# Mutating a nanobody against Ureaplasma UPF0122 protein UU142

The nanobody covered a mostly helical surface of UPF0122 protein UU142 from Ureaplasma, where residues near the N terminus lay beside others from later in the chain. Leucines and a tyrosine formed a nonpolar patch there, bordered by polar and charged side chains.

Target sequence: MLNKNKRWYLIALYDIYQGLLTTKQCEYFNLHYFKDLSFSEIAELKEISKSAISDCLNKVCDQLLKYEQALLIYEKNKKRNDLYTLINDSELVKKLKDI

Starting nanobody: EVQLVESGGGLVQPGGSLTLSCAASGSTRTFFAMAWYRQAPGKKRELVAEINVGGSTNYMDSVKGRFTISRDNAKNSVYLQMNSLRAEDTAVYYCAAVRINDGGEFEDHWGQGTLVTVSS

Predicted complex (target, then binder):
Amino acid sequence: MLNKNKRWYLIALYDIYQGLLTTKQCEYFNLHYFKDLSFSEIAELKEISKSAISDCLNKVCDQLLKYEQALLIYEKNKKRNDLYTLINDSELVKKLKDI
Amino acid sequence: EVQLVESGGGLVQPGGSLTLSCAASGSTRTFFAMAWYRQAPGKKRELVAEINVGGSTNYMDSVKGRFTISRDNAKNSVYLQMNSLRAEDTAVYYCAAVRINDGGEFEDHWGQGTLVTVSS
Repeated sequence: MLNKNKRWYLIALYDIYQGLLTTKQCEYFNLHYFKDLSFSEIAELKEISKSAISDCLNKVCDQLLKYEQALLIYEKNKKRNDLYTLINDSELVKKLKDI
Repeated sequence: EVQLVESGGGLVQPGGSLTLSCAASGSTRTFFAMAWYRQAPGKKRELVAEINVGGSTNYMDSVKGRFTISRDNAKNSVYLQMNSLRAEDTAVYYCAAVRINDGGEFEDHWGQGTLVTVSS
């Protein structure tokens, strides 16, 4: 099925771009995608409407995709990591990953 | 409501080429991935090619080097360039896309299909 493993892609984008999100956006993302709470469960826990959670998290997901479309950090990291496998100097590779 | 509409199918001779197109309507939201599937008579639907938002692609083995998937994120569209067509490529081709629904779950969307016939 096409949707298989797309959660891991979304989480990978979040790891890269979460600094561009608000604290509240990150809190709700963590509750849903890392703690596995449904939108209804988050709404109950935070005493807000389910629609407010849905609107927030759908916007976050759209923003993460928009950032990757523009910046390609995930794709470029993937290409760099493939190239690192050709380098037999572990200290150089470690330094390259830090820049 | 998201609707995927395929076009570009038809009759073509072996060795020929076709370009399939699929446009999403009813939403301007970006999909996590878009893909082409195909189903020949009496066979299961199979993934032909997929592409993520950043441009990474996967192809089934029998089409590698002959087919090229691409997407236009601004148009919410996906394309399949099919070259060096063979009789075994005869199938109904389906556009597919995945996004998060209003309940926070990943959901597949499907087109109705376009027929490709490769025949002398």

All structures and effects on binding came from computational prediction, and none was measured. Numbering runs sequentially along each chain, without an antibody scheme, and residues belong to the binder unless assigned to the target. Each step was made from, and compared with, the current lead, initially the starting nanobody.

## Step 1: Gly103Leu + Gly104Asp

Gly103Leu + Gly104Asp was predicted to weaken binding. In CDR3, Gly103 had brushed target Phe39, and Gly104 had made a backbone hydrogen bond with target His32. The variant could not be placed reliably, so neither mutation could be singled out.

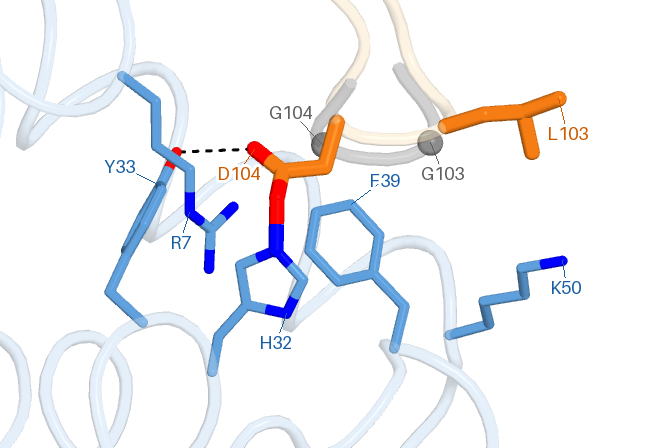
Gly103Leu and Gly104Asp near target His32, Tyr33 and Phe39, with old side chains gray, new ones orange and target residues blue. Throughout, dashed lines are the polar contacts of just the one model drawn; a bond that most other predictions lack is treated as absent in the text.

## Step 2: Arg29His + Ala33Arg

Arg29His + Ala33Arg, both in CDR1, was predicted to be very damaging. Arg29 had formed a salt bridge with target Asp62, while Ala33 had rested against target Lys6. No dependable complex emerged. Histidine would probably lose the salt bridge, and arginine at 33 would put bulk and positive charge beside a lysine.

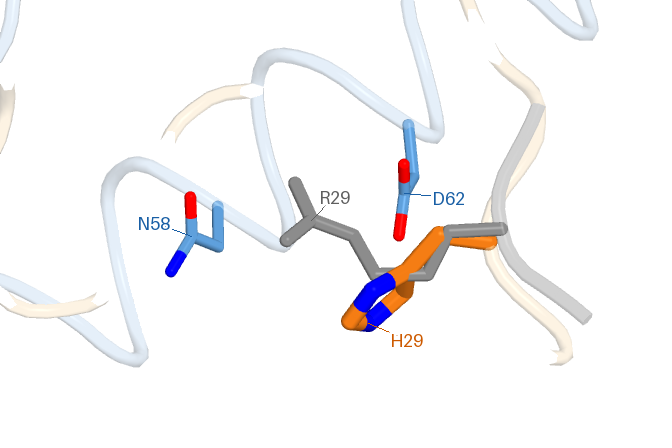
Arg29His beside target Asn58 and Asp62.

## Step 3: Gly103Asp

Predicted binding was improved by Gly103Asp, and this variant became the current lead. Where glycine had only grazed target Phe39, aspartate formed a salt bridge with target Lys50. Giving CDR3 a complementary charge plausibly explained the gain.

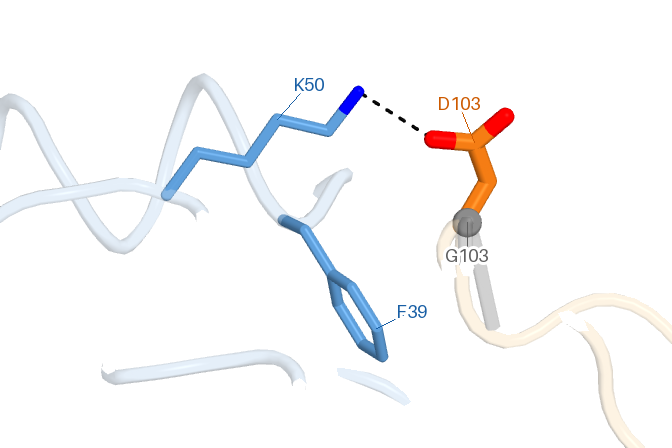
Gly103Asp with target Phe39 and Lys50.

## Step 4: Phe32Ile + Asp108Thr

Phe32Ile + Asp108Thr was predicted to be advantageous, and both mutations were carried forward. In CDR1, Phe32 had lain against target Tyr9, Leu10 and Leu65; isoleucine exchanged target Leu10 for target Lys6 and kept the others. In CDR3, Asp108 had touched target Leu2 and hydrogen-bonded to target Asn3, whereas threonine found no lasting partner.

Target Asp62 lost its salt bridge with Arg29 but gained hydrogen bonds with Thr30, and Val53 met target Glu68. The smaller isoleucine may have let CDR1 settle differently, although the mutations were never separated.

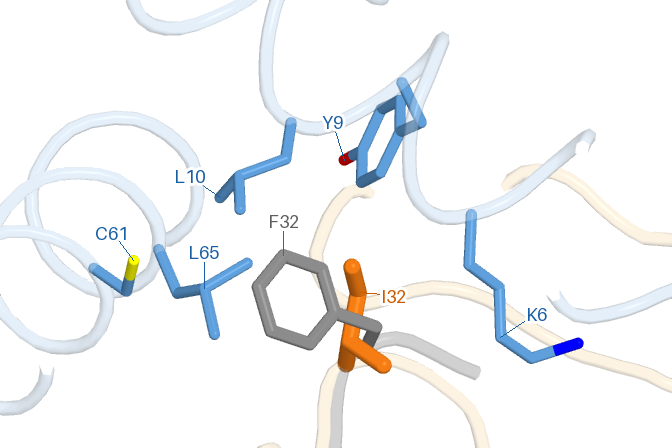
Phe32Ile among target Lys6, Tyr9, Leu10 and Leu65.

## Step 5: Ile32Tyr

With Ile32Tyr, predicted binding was sharply reduced. Isoleucine had fitted against target Lys6, Tyr9 and Leu65, but the tyrosine variant had no trustworthy placement. Since phenylalanine had been accommodated here, the added hydroxyl may have been too bulky or too polar for this patch.

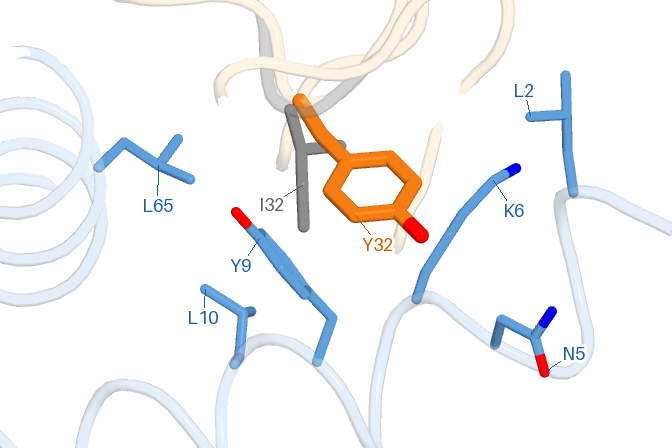
Ile32Tyr with target Lys6, Tyr9, Leu10 and Leu65.

## Step 6: Ser56Arg + Asp102His

Ser56Arg + Asp102His was predicted to be highly harmful. Ser56 in CDR2 had hydrogen-bonded to target Lys78, and Asp102 in CDR3 had made a backbone hydrogen bond with target Ser54. The new complex was too uncertain to interpret, though arginine near that lysine could have caused repulsion.

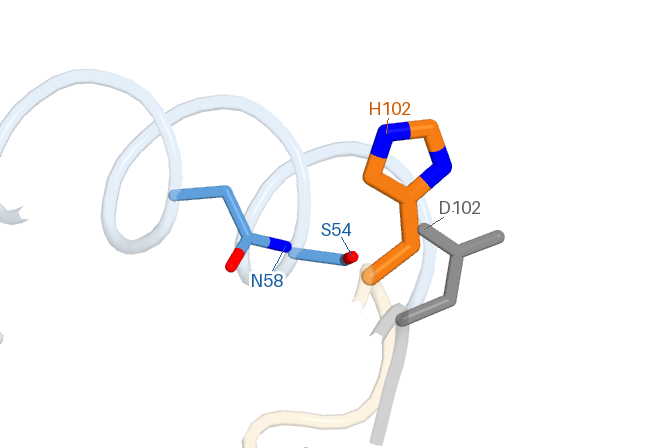
Asp102His, overlaid on the earlier design's pose, near target Ser54 and Asn58.

## Step 7: Gly54Tyr

Gly54Tyr was predicted to weaken binding greatly. This CDR2 glycine had lightly touched target Tyr9, Glu68, Leu72 and Glu75, and its replacement left the binder without a convincing position. There may have been no room for a ring, or the loop may have needed glycine's backbone freedom.

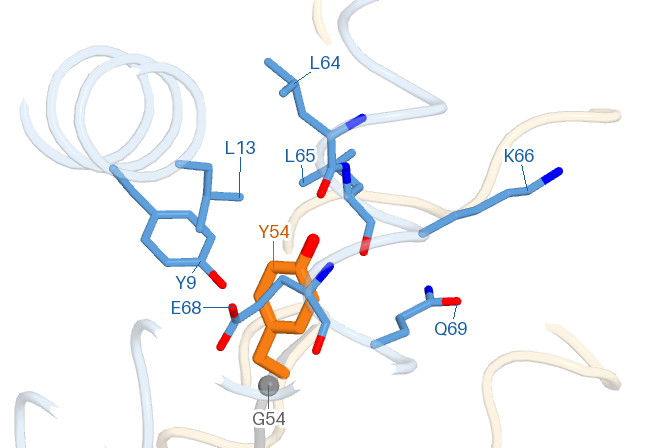
Gly54Tyr, superposed on the earlier design's pose, with target Tyr9, Leu65 and Glu68.

## Step 8: Asn52Asp + Gly104Asp

Predicted binding was much reduced by Asn52Asp + Gly104Asp. Asn52 in CDR2 had leaned on target Tyr9, while Gly104 had skimmed target His32, Tyr33 and Phe39. The new contacts were unresolved, but both mutations brought carboxylates toward aromatic surfaces, where shedding water could be costly.

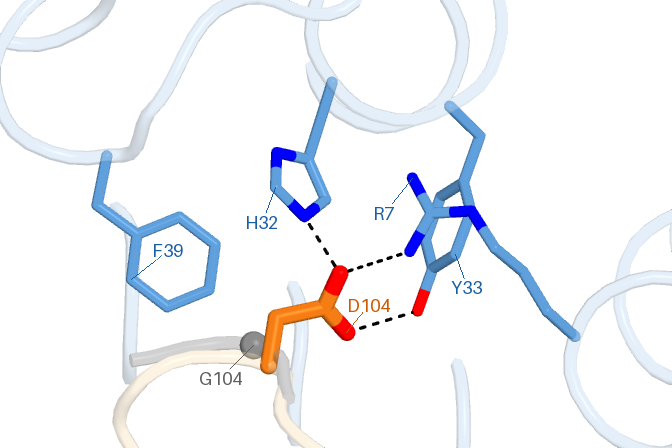
Gly104Asp near target Arg7, His32, Tyr33 and Phe39.

## Step 9: Arg29Ser + Val53Asp

Arg29Ser + Val53Asp was predicted to be severely damaging. Arg29 had contacted target Asn58, and Val53 in CDR2 had nestled against target Tyr9, Leu65 and Glu68. No reliable arrangement was found. Aspartate would replace nonpolar packing with a negative charge beside a glutamate, a likely penalty, though shortening residue 29 may also have mattered.

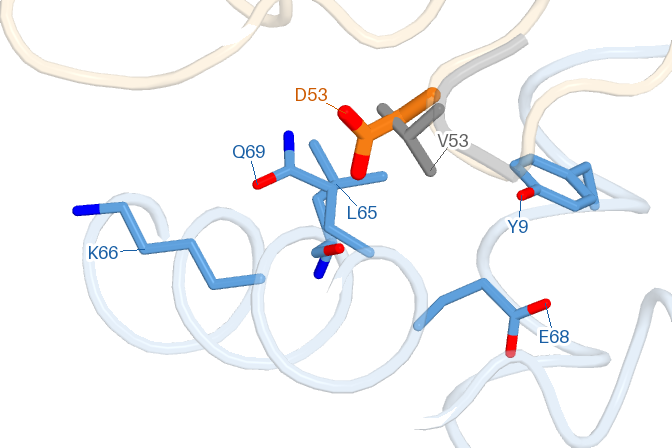
Val53Asp, laid onto the earlier design's pose, among target Tyr9, Leu65 and Glu68.

## Step 10: Ala33Val + Asp102Ile

Ala33Val + Asp102Ile was predicted to be harmful. Valine pressed more closely on target Lys6 than alanine had, and the salt bridge from Glu50 in CDR2 to that lysine disappeared. Ile102 retained the backbone hydrogen bond with target Ser54, while target Asp62 switched from Thr30 back to Arg29. Crowding of the lysine was one possible cause, and a greasy side chain in the polar setting of position 102 was another.

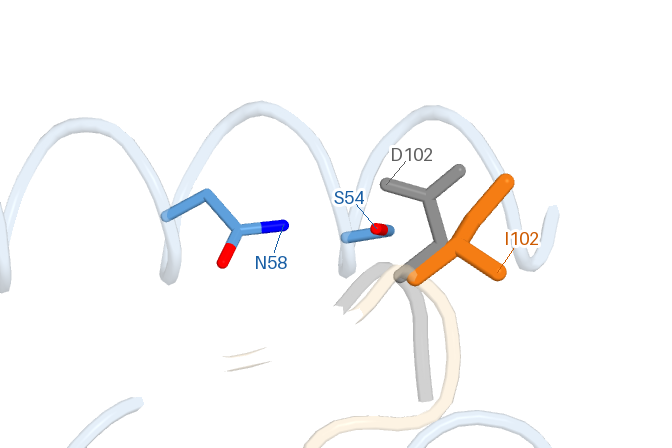
Asp102Ile beside target Ser54 and Asn58.

## Step 11: Gly54Ile + Asp103Tyr

Gly54Ile + Asp103Tyr was predicted to weaken binding substantially. It put a branched side chain where glycine had skirted target Tyr9 and Glu68, and removed the charge that had paired with target Lys50. Either could have contributed, as the variant's placement was uncertain.

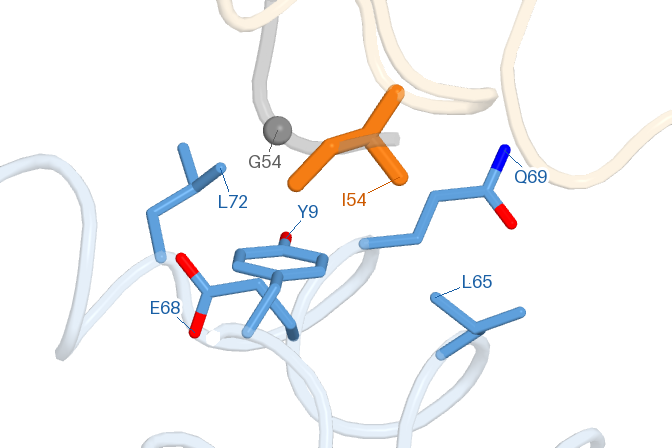
Gly54Ile with target Tyr9, Leu65, Glu68 and Leu72.

## Step 12: Gly54Trp + Asp103Leu

After Gly54Trp + Asp103Leu, predicted binding was again greatly reduced. No credible complex showed the new contacts, but leucine could not preserve the salt bridge with target Lys50, and tryptophan probably crowded the surface around target Tyr9. Only step 7 had isolated the cost of enlarging Gly54.

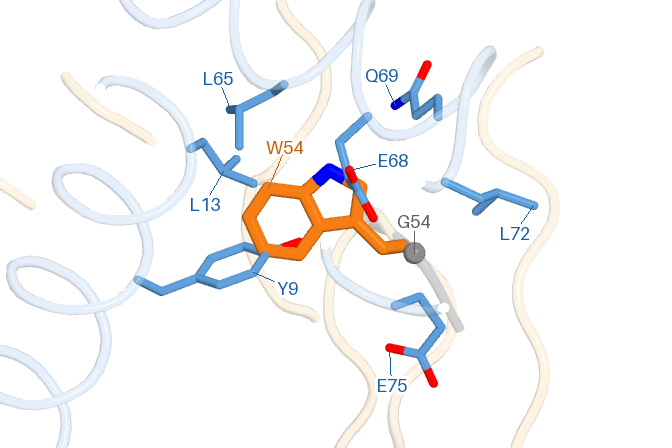
Gly54Trp, overlaid on the earlier design's pose, near target Tyr9, Glu68, Leu72 and Glu75.

## Step 13: Ala33Gln

Ala33Gln was predicted to be strongly damaging. Glutamine made fuller contact with target Lys6 than alanine had, but Glu50 lost its salt bridge to that lysine. The same loss had accompanied valine in step 10, suggesting that a small residue at 33 left room for the charge pair.

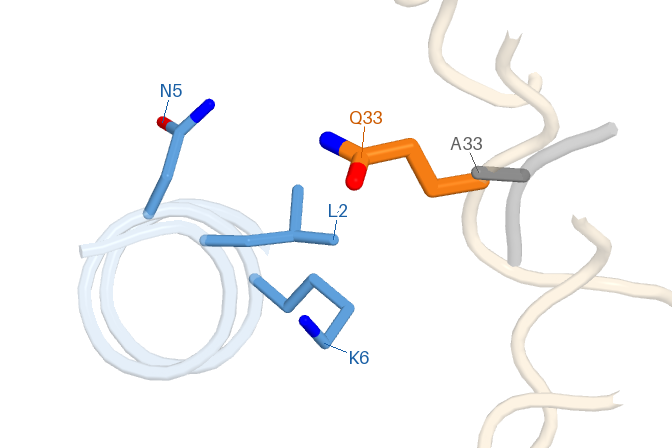
Ala33Gln next to target Leu2, Asn5 and Lys6.

## Step 14: Ser56Gly + Gly104Ser

Ser56Gly + Gly104Ser was predicted to strengthen binding, and the variant became the current lead. Position 56 gave up its hydrogen bond with target Lys78 and only brushed target Glu75. Ser104 settled against target Phe39, which glycine had scarcely reached.

Arg29 regained its salt bridge with target Asp62 as the hydrogen bonds from Thr30 lapsed, and Asp102 replaced Asn101 in bonding to target Asn58. A small neutral side chain may have suited position 104 better than the aspartate tried earlier, but a more flexible CDR2 could also have helped.

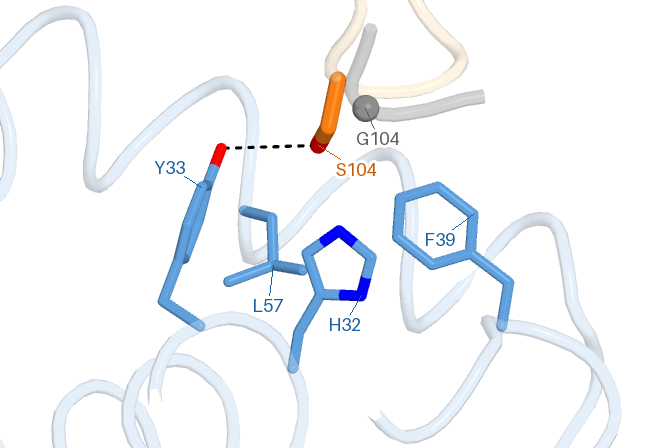
Gly104Ser among target His32, Tyr33, Phe39 and Leu57.

## Step 15: Asn52Glu

Predicted binding was steeply reduced by Asn52Glu. Glutamate kept asparagine's contact with target Tyr9 but brought a negative charge close to target Glu75, and target Asp62 again traded Arg29 for Thr30. Repulsion was a likely cause, and might also have affected the aspartate at 52 in step 8.

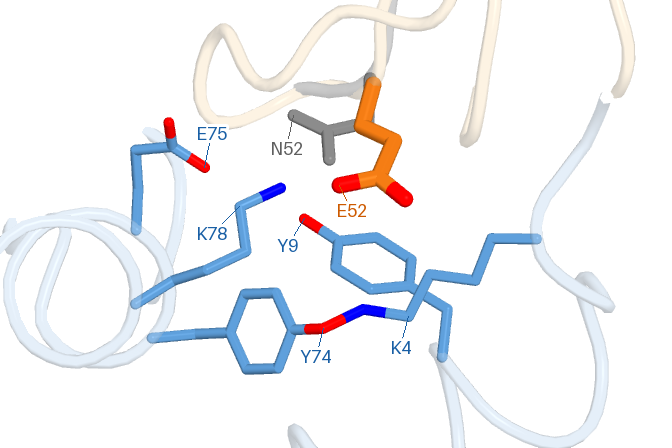
Asn52Glu near target Tyr9, Glu75 and Lys78.

## Step 16: Asn52Trp + Ile100Ser

Asn52Trp + Ile100Ser was predicted to be very harmful. Tryptophan kept the contact with target Tyr9 and added target Asn5 and Lys6. In CDR3, Ile100 had covered target Leu10 and Cys61, whereas serine hydrogen-bonded to target Asn58. Phe106 shifted from target Asn3 to target Leu10, and Asp103 recovered a salt bridge with target Lys50 that the current lead lacked. Lost nonpolar packing at 100, or bulk at 52, apparently outweighed the new contacts.

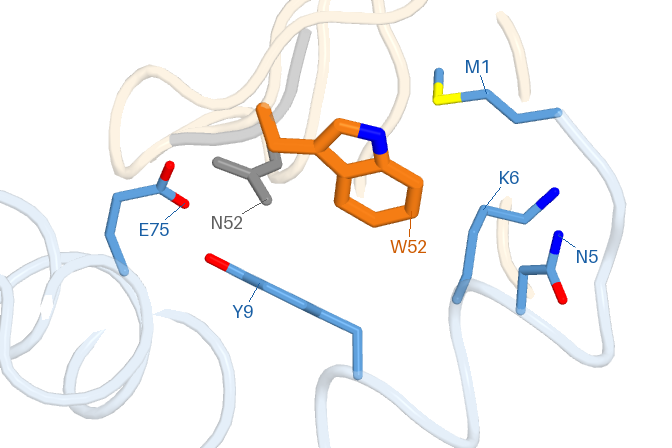
Asn52Trp with target Asn5, Lys6 and Tyr9.

## Step 17: Asp102Leu + Asp103Asn

Asp102Leu + Asp103Asn was predicted to weaken binding. Leu102 kept the backbone hydrogen bond with target Ser54 but lost the bond to target Asn58. Asn103, like the aspartate before it, only grazed target Phe39, and Thr30 replaced Arg29 at target Asp62. The lost bond at 102, or the removal of negative charge near target Lys50, could have explained the decline.

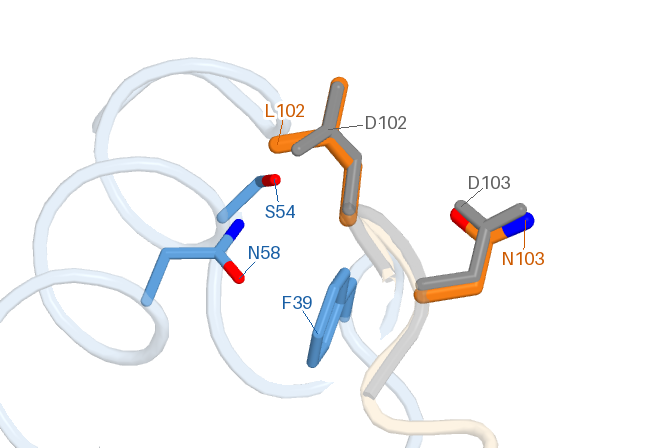
Asp102Leu and Asp103Asn near target Phe39, Ser54 and Asn58.

## Phe32Ile + Ser56Gly + Gly103Asp + Gly104Ser + Asp108Thr

The best design overall came from step 14 and included the mutations from steps 3 and 4. Its predicted binding was greatly improved over the start, with moderate confidence in the modelled interface.

Final nanobody: EVQLVESGGGLVQPGGSLTLSCAASGSTRTFIAMAWYRQAPGKKRELVAEINVGGGTNYMDSVKGRFTISRDNAKNSVYLQMNSLRAEDTAVYYCAAVRINDDSEFETHWGQGTLVTVSS

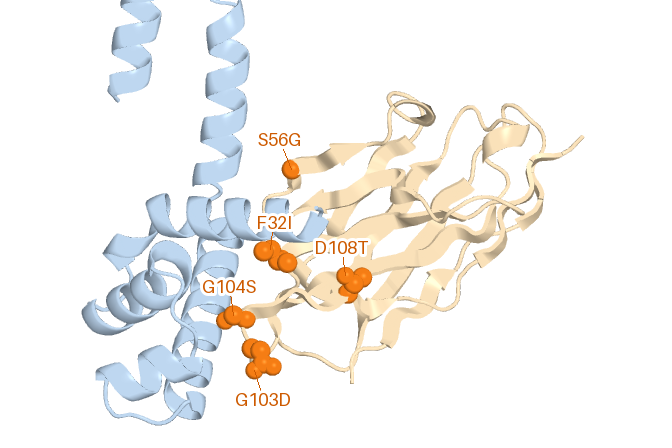
The whole final complex, with the target pale blue, the binder pale orange and side chains that differ from the start as orange spheres.

## What the predictions favored

The predictions favored branched nonpolar side chains on the target's nonpolar patch: Ile32 and Val53 against target Tyr9 and Leu65, and Ile100 against target Leu10 and Cys61. Neutral Asn52 also covered target Tyr9. Val98 and Phe106 contacted the target's N-terminal helix, though neither was varied.

Around this core, the preferred design paired Glu50 with target Lys6, Arg29 with target Asp62, and Asp102 with target Ser54 and Asn58. Aspartate was favored at 103, although its salt bridge with target Lys50 was absent from the final model. Small residues suited the remaining close approaches: alanine at 33, glycine at 54, and glycine or serine at 56 and 104.

Single mutations argued most directly against tyrosine at 32 or 54, glutamine at 33 and glutamate at 52. With less certainty, because the mutations came in pairs, the predictions also disfavored aspartate at 53 or 104, arginine near the target's lysines, serine at 100 and nonpolar side chains at 102.